Designing a minibinder against a Kp4 domain protein

The starting design is a 72-residue minibinder with four helices. Its first and third helices and its C-terminal end rest against the target, a killer toxin Kp4 domain-containing protein from sordariomyceta.

Target sequence, possibly one domain of the protein: MHSNTAITILIALAGIGSVSAKGINCEGAAGCSFAGTGIAKKLQGYINSASDSTWFNNGQQIACANGICAFFQGTGGGWGSDAKRLAADIVGHGCGVCGSAPFYYPNPNDISTYGEMTFNAVGKDCGVCLCSDPNCSDP

Starting design: MKIYEAIKKLLKALKEIIGQNISDEELKKAIDKVVKEKKLDLSDENLEIVKKHILEFKKLGKTNPFDYFFPQ

The binder's Ile3, Tyr4, Ile7, Ile49, Val50, His53 and Phe69 surround target Phe34. The backbone of binder Tyr68 and Phe69 hydrogen-bonds to target Ala30 and Gly31, while binder Phe70 lies against the target loop bearing Val122 and Gly123. All structures and binding effects here are computed predictions, not laboratory measurements.

Each design makes replacements in the working design, the best binder so far, and is compared with it. Replacements carry forward only where stated.

1. Problem: Isoleucine 7 to valine, histidine 53 to asparagine and phenylalanine 69 to methionine alter three neighbors of target Phe34. His53 also hydrogen-bonds to target Ser33. What follows? Solution: This design is expected to be a much weaker binder. No reliable placement emerges, perhaps because the pocket around Phe34 loses too much surface.

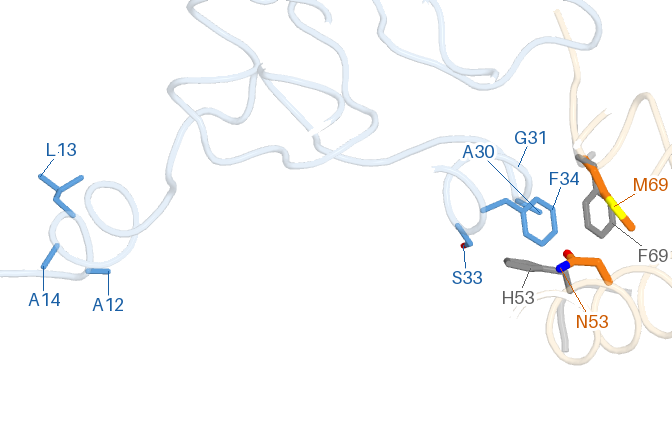
Phenylalanine 69 to methionine and histidine 53 to asparagine (old side chains gray, new orange), with target Ala30, Ser33 and Phe34 (blue). Each close-up shows one of several predicted models, with close polar atoms joined by dashes; the text goes by what most predictions agree on, which may be fewer bonds.

2. Problem: Binder Phe69 touches target Ala30 and Phe34, and binder Gln72 hydrogen-bonds to target Gly59. What do phenylalanine 69 to tryptophan and glutamine 72 to leucine do? Solution: A much weaker binder is expected, with uncertain docking. Tryptophan may crowd the pocket, and leucine's side chain cannot hydrogen-bond.

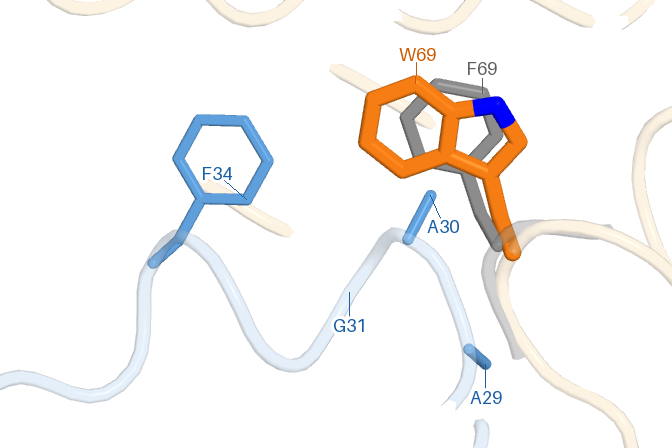
Phenylalanine 69 to tryptophan, beside target Ala30, Gly31 and Phe34.

3. Problem: Binder His53 meets target Ala30, Ser33 and Phe34, while binder Phe70 meets target Val122 and Gly123. How do histidine 53 to serine and phenylalanine 70 to methionine fare? Solution: The design is expected to be a far weaker binder and cannot be placed reliably. Removing both rings may loosen both patches.

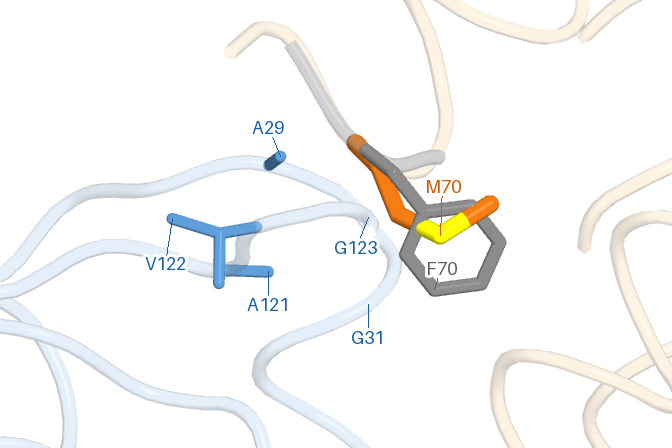
Phenylalanine 70 to methionine, near target Ala121, Val122 and Gly123.

4. Problem: Isoleucine 7 to leucine and phenylalanine 69 to leucine keep two neighbors of target Phe34 hydrophobic. What is the effect? Solution: The pair is expected to make a much weaker binder. Its position is unresolved, suggesting that shape matters here as well as hydrophobicity.

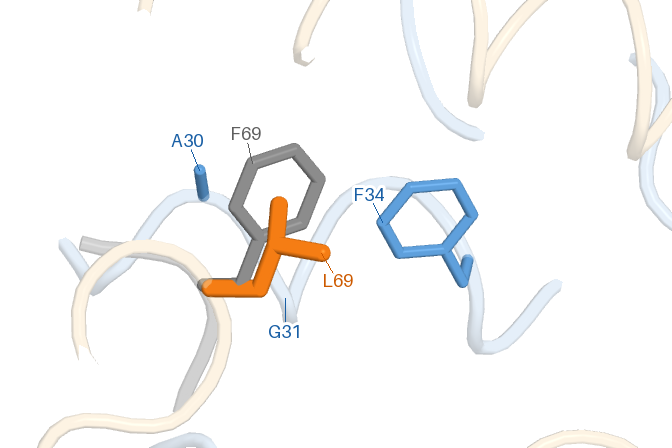
Phenylalanine 69 to leucine, with target Ala30, Gly31 and Phe34.

5. Problem: Binder His53 and Gln72 hydrogen-bond to target Ser33 and Gly59, respectively. What comes of histidine 53 to leucine and glutamine 72 to methionine? Solution: A weaker binder is expected, without a trustworthy pose. Losing those polar groups is a plausible cause.

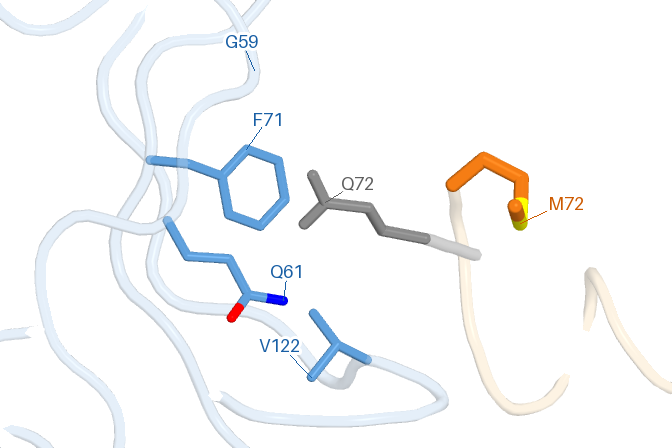
Glutamine 72 to methionine, among target Gly59, Gln61, Phe71 and Val122.

6. Problem: Isoleucine 7 to valine and valine 50 to isoleucine change residues touching target Phe34, while leucine 60 to glutamate lies off the interface. What happens? Solution: This is expected to be a weaker binder. Its docking is uncertain, and either the reshaped pocket or the new charge could be responsible.

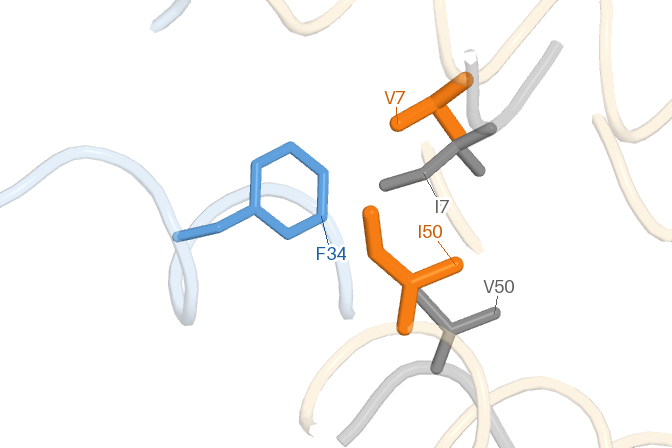
Isoleucine 7 to valine and valine 50 to isoleucine, around target Phe34.

7. Problem: Binder Ile49 touches target Phe34, and binder Tyr68 holds target Ala30. How do isoleucine 49 to leucine and tyrosine 68 to phenylalanine fare? Solution: The result is expected to be a stronger binder and becomes the working design. Both positions keep their contacts, as the backbone bond to Ala30 needs no hydroxyl. Binder His53 settles against target Ser33 and binder Tyr4 leaves Phe34, possibly reflecting a better-fitting pocket.

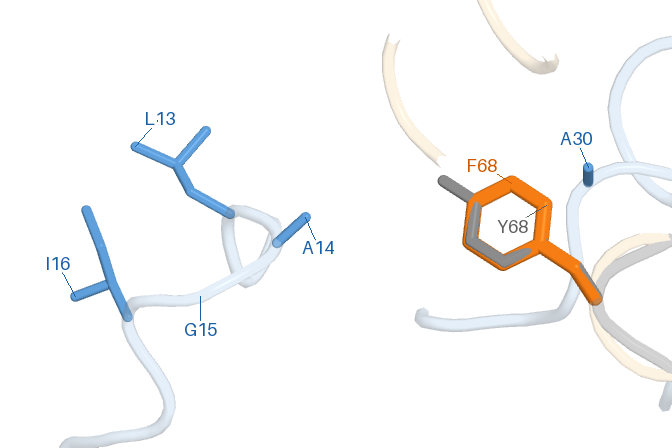
Tyrosine 68 to phenylalanine, near target Leu13, Ile16 and Ala30.

8. Problem: Glutamate 16 to aspartate and lysine 38 to glutamate affect residues without lasting target contact. What results? Solution: A stronger binder is expected, and both replacements are kept. Neither new residue engages the target, and binder Lys8 and Gln72 lose some contact with target Gly123, so the contacts do not explain the gain.

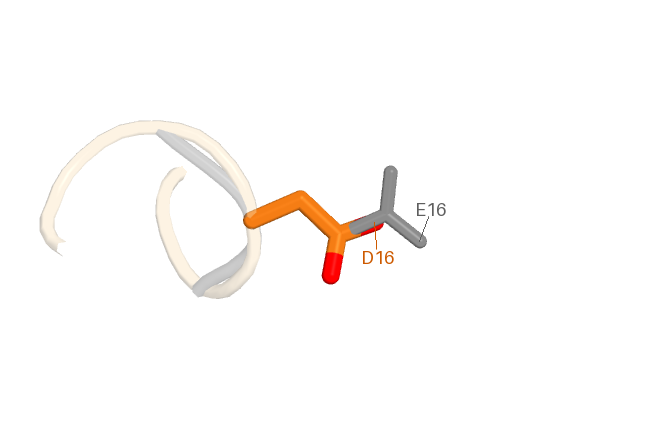
Glutamate 16 to aspartate, with the old binder overlaid on the new pose and no target residue nearby.

9. Problem: Binder Lys8, Phe70 and Gln72 contact the target loop at Val122 and Gly123. What do lysine 8 to leucine, phenylalanine 70 to methionine and glutamine 72 to tyrosine do? Solution: They are expected to give a much weaker binder. The binder shifts, bringing Met70 and Tyr72 against target Phe71. Leu8 cannot keep the side-chain bond to Gly123, and binder Tyr4 loses target Gly31, which may together undermine the fit.

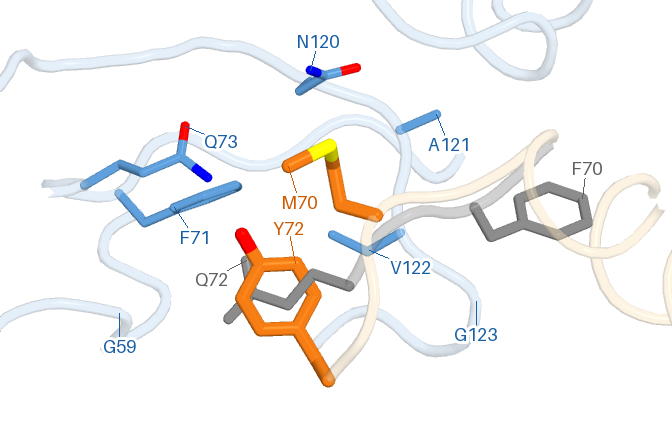
Phenylalanine 70 to methionine and glutamine 72 to tyrosine, with target Phe71, Asn120 and Val122.

10. Problem: Binder Tyr4 hydrogen-bonds to target Gly31 and touches target Gly67, while binder Phe68 holds target Ala30. What follows tyrosine 4 to phenylalanine and phenylalanine 68 to tyrosine? Solution: The design is expected to be about as strong a binder and is not adopted. Phe4 loses the hydrogen bond but reaches target Ala121, and Tyr68 retains Ala30. Either the hydroxyls matter little or their effects cancel.

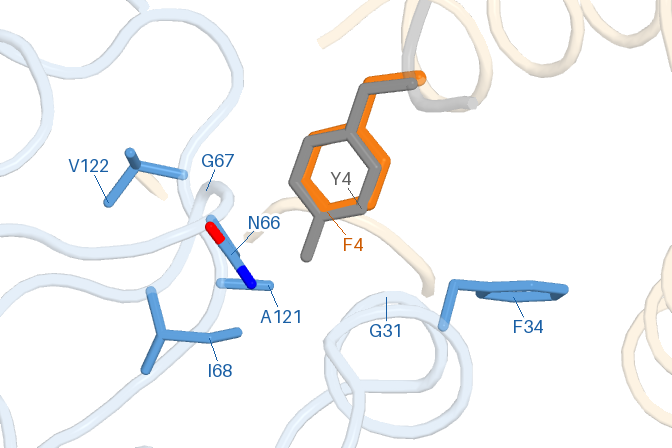
Tyrosine 4 to phenylalanine, beside target Gly31, Gly67 and Ala121.

11. Problem: Leucine 49 to proline and phenylalanine 69 to tyrosine both alter contacts with target Phe34. What is the outcome? Solution: A far weaker binder is expected, with no dependable placement. Proline probably disrupts the third helix, and the added hydroxyl may be costly to bury.

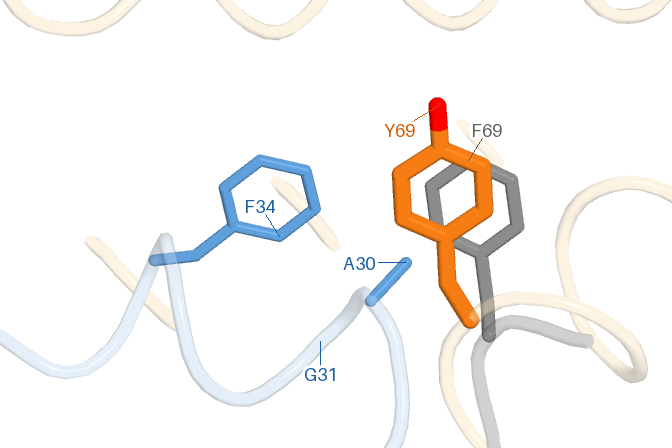
Phenylalanine 69 to tyrosine, with target Ala30, Gly31 and Phe34.

12. Problem: Binder Tyr4 and Lys8 hydrogen-bond to target Gly31 and Gly123, respectively, while binder Glu5 has no regular target partner. How do tyrosine 4 to asparagine, glutamate 5 to aspartate and lysine 8 to glutamine fare? Solution: This design is expected to be a stronger binder, so all three carry forward. Asn4 bonds to the backbone of target Val122, Gln8 bonds to and rests against Gly123, and Asp5 grazes that loop. Binder Lys2 gains a salt bridge to target Asp138, and binder Phe70 reaches target Ala121. Compact amides may suit this exposed backbone.

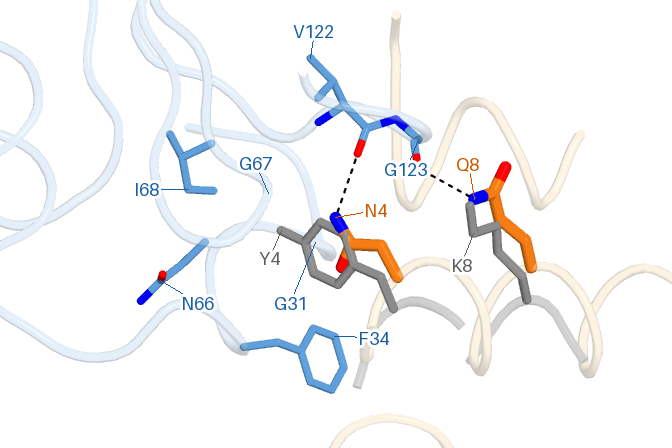
Tyrosine 4 to asparagine and lysine 8 to glutamine, near target Gly31, Gly67, Val122 and Gly123.

13. Problem: Binder Asp5 brushes target Gly123 and Lys124, and binder Phe70 spans target Gly31 and Ala121 through Gly123. What do aspartate 5 to glutamate and phenylalanine 70 to tryptophan bring? Solution: A weaker binder is expected. Glu5 makes no lasting contact, Trp70 misses Gly31, and binder Lys2 loses its bridge to target Asp138. The larger ring may fit less well.

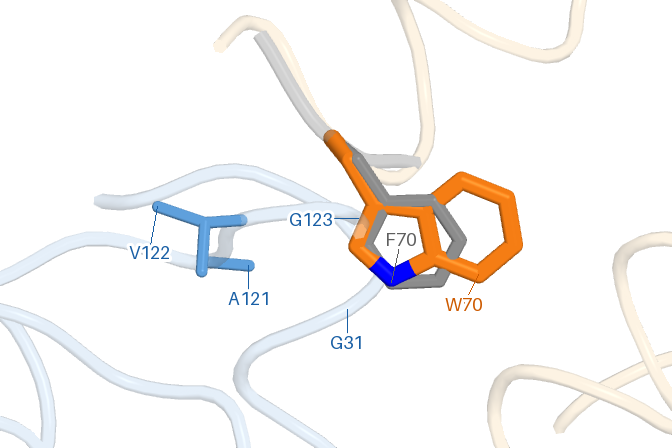
Phenylalanine 70 to tryptophan, among target Gly31, Ala121, Val122 and Gly123.

14. Problem: Isoleucine 18 to valine and serine 43 to threonine lie off the interface, while valine 50 to isoleucine adjoins target Phe34. What happens? Solution: The design is expected to be a weaker binder. Ile50 still touches Phe34, so the contacts offer no explanation.

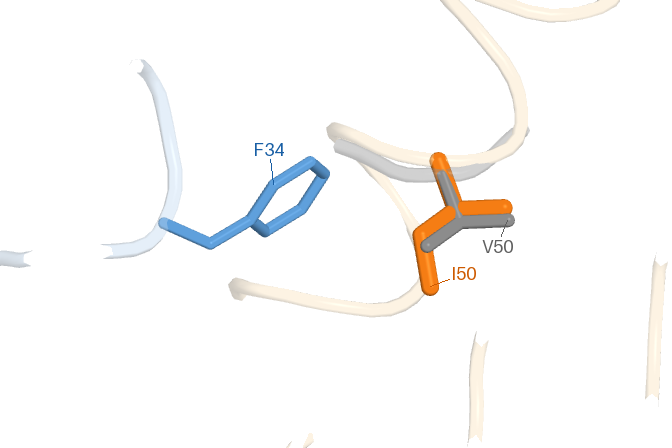
Valine 50 to isoleucine, beside target Phe34.

15. Problem: Binder Asn4 hydrogen-bonds to target Val122, and binder Asn46 touches target Phe34. What comes of asparagine 4 to tyrosine and asparagine 46 to tyrosine? Solution: Together they are expected to make a much weaker binder. Tyr46 keeps Phe34, but Tyr4 trades Val122 for target Gly31 and Gly67, and binder Phe70 loses target Gly31 and Ala121. The added bulk may displace Phe70.

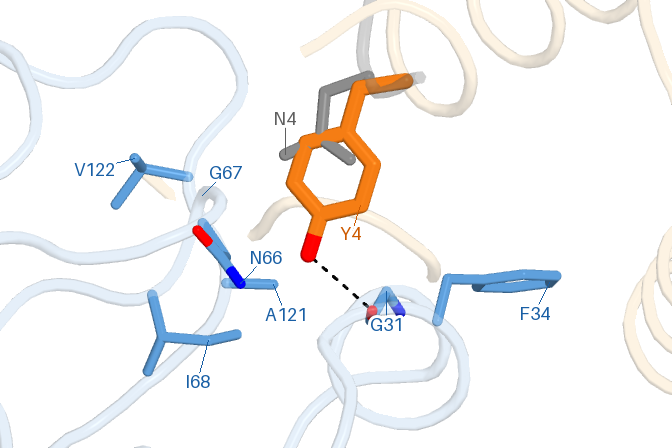
Asparagine 4 to tyrosine, with target Gly31, Gly67 and Val122.

16. Problem: Binder Gln8 hydrogen-bonds to target Gly123, and binder Asn46 borders target Phe34. How do glutamine 8 to methionine and asparagine 46 to glycine fare? Solution: A much weaker binder is expected, and its pose is unresolved. Methionine lacks a side-chain hydrogen-bond donor, while glycine may open the pocket or loosen the helix.

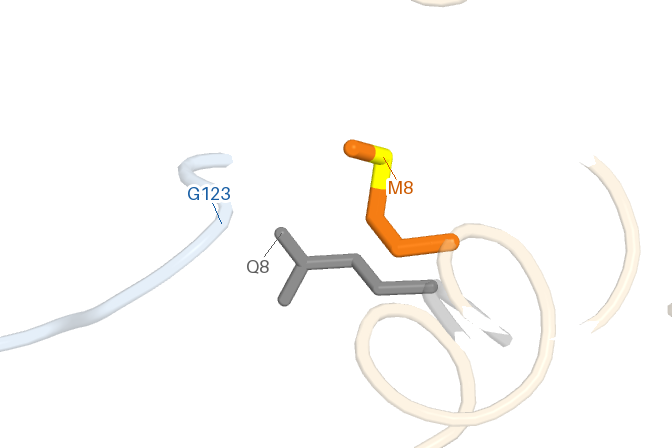
Glutamine 8 to methionine, overlaid on the earlier design's pose beside target Gly123.

17. Problem: Alanine 6 to lysine and lysine 15 to leucine change first-helix residues with no persistent target contact. What results? Solution: This is expected to be a stronger binder, and both are kept. Neither engages the target, but binder Asn4 gains a hydrogen bond to the backbone of target Gly67. An indirect effect on the helix is possible.

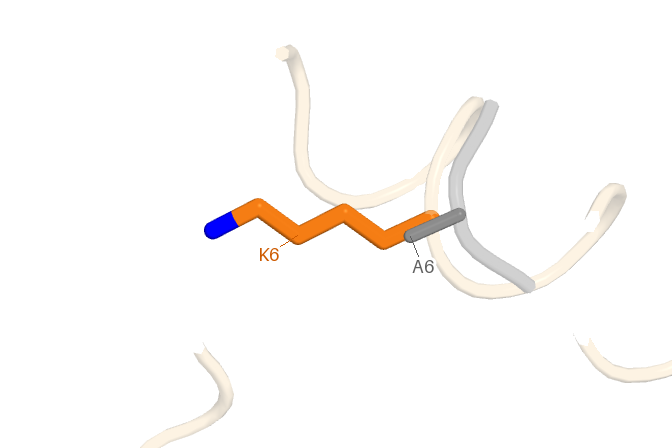
Alanine 6 to lysine, with no target residue nearby.

Design 17 is the best overall and is expected to be a much stronger binder than the start. It combines the replacements from designs 7, 8, 12 and 17.

Final design: MKINDKIQKLLKALLDIIGQNISDEELKKAIDKVVKEEKLDLSDENLELVKKHILEFKKLGKTNPFDFFFPQ

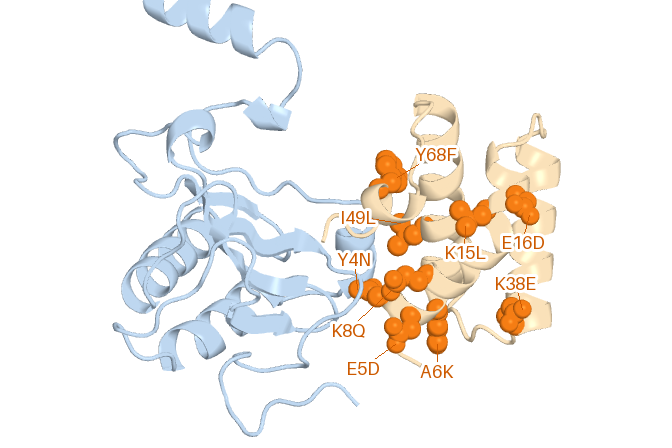
The final complex, with the target pale blue, the binder pale orange and side chains that differ from the start as orange spheres.

The predictions favor a close-fitting, mostly hydrophobic pocket for target Phe34, built from binder Ile3, Ile7, Asn46, Leu49, Val50, His53 and Phe69, with His53 also bonding to target Ser33. Binder Phe68 and Phe69 supply backbone bonds to target Ala30 and Gly31, and binder Phe70 bridges to the target's Val122 loop. Around this core, amides at binder positions 4, 8 and 72 bond to target backbone, and binder Lys2 pairs with target Asp125 and Asp138.

The predictions disfavor designs that replace binder Ile7, Val50, His53, Phe69 or Phe70, put hydrophobic side chains at 8 or 72, place tyrosines at both 4 and 46, or introduce proline or glycine into the third helix. Every design combines replacements, so these preferences are inferred from groups rather than established position by position.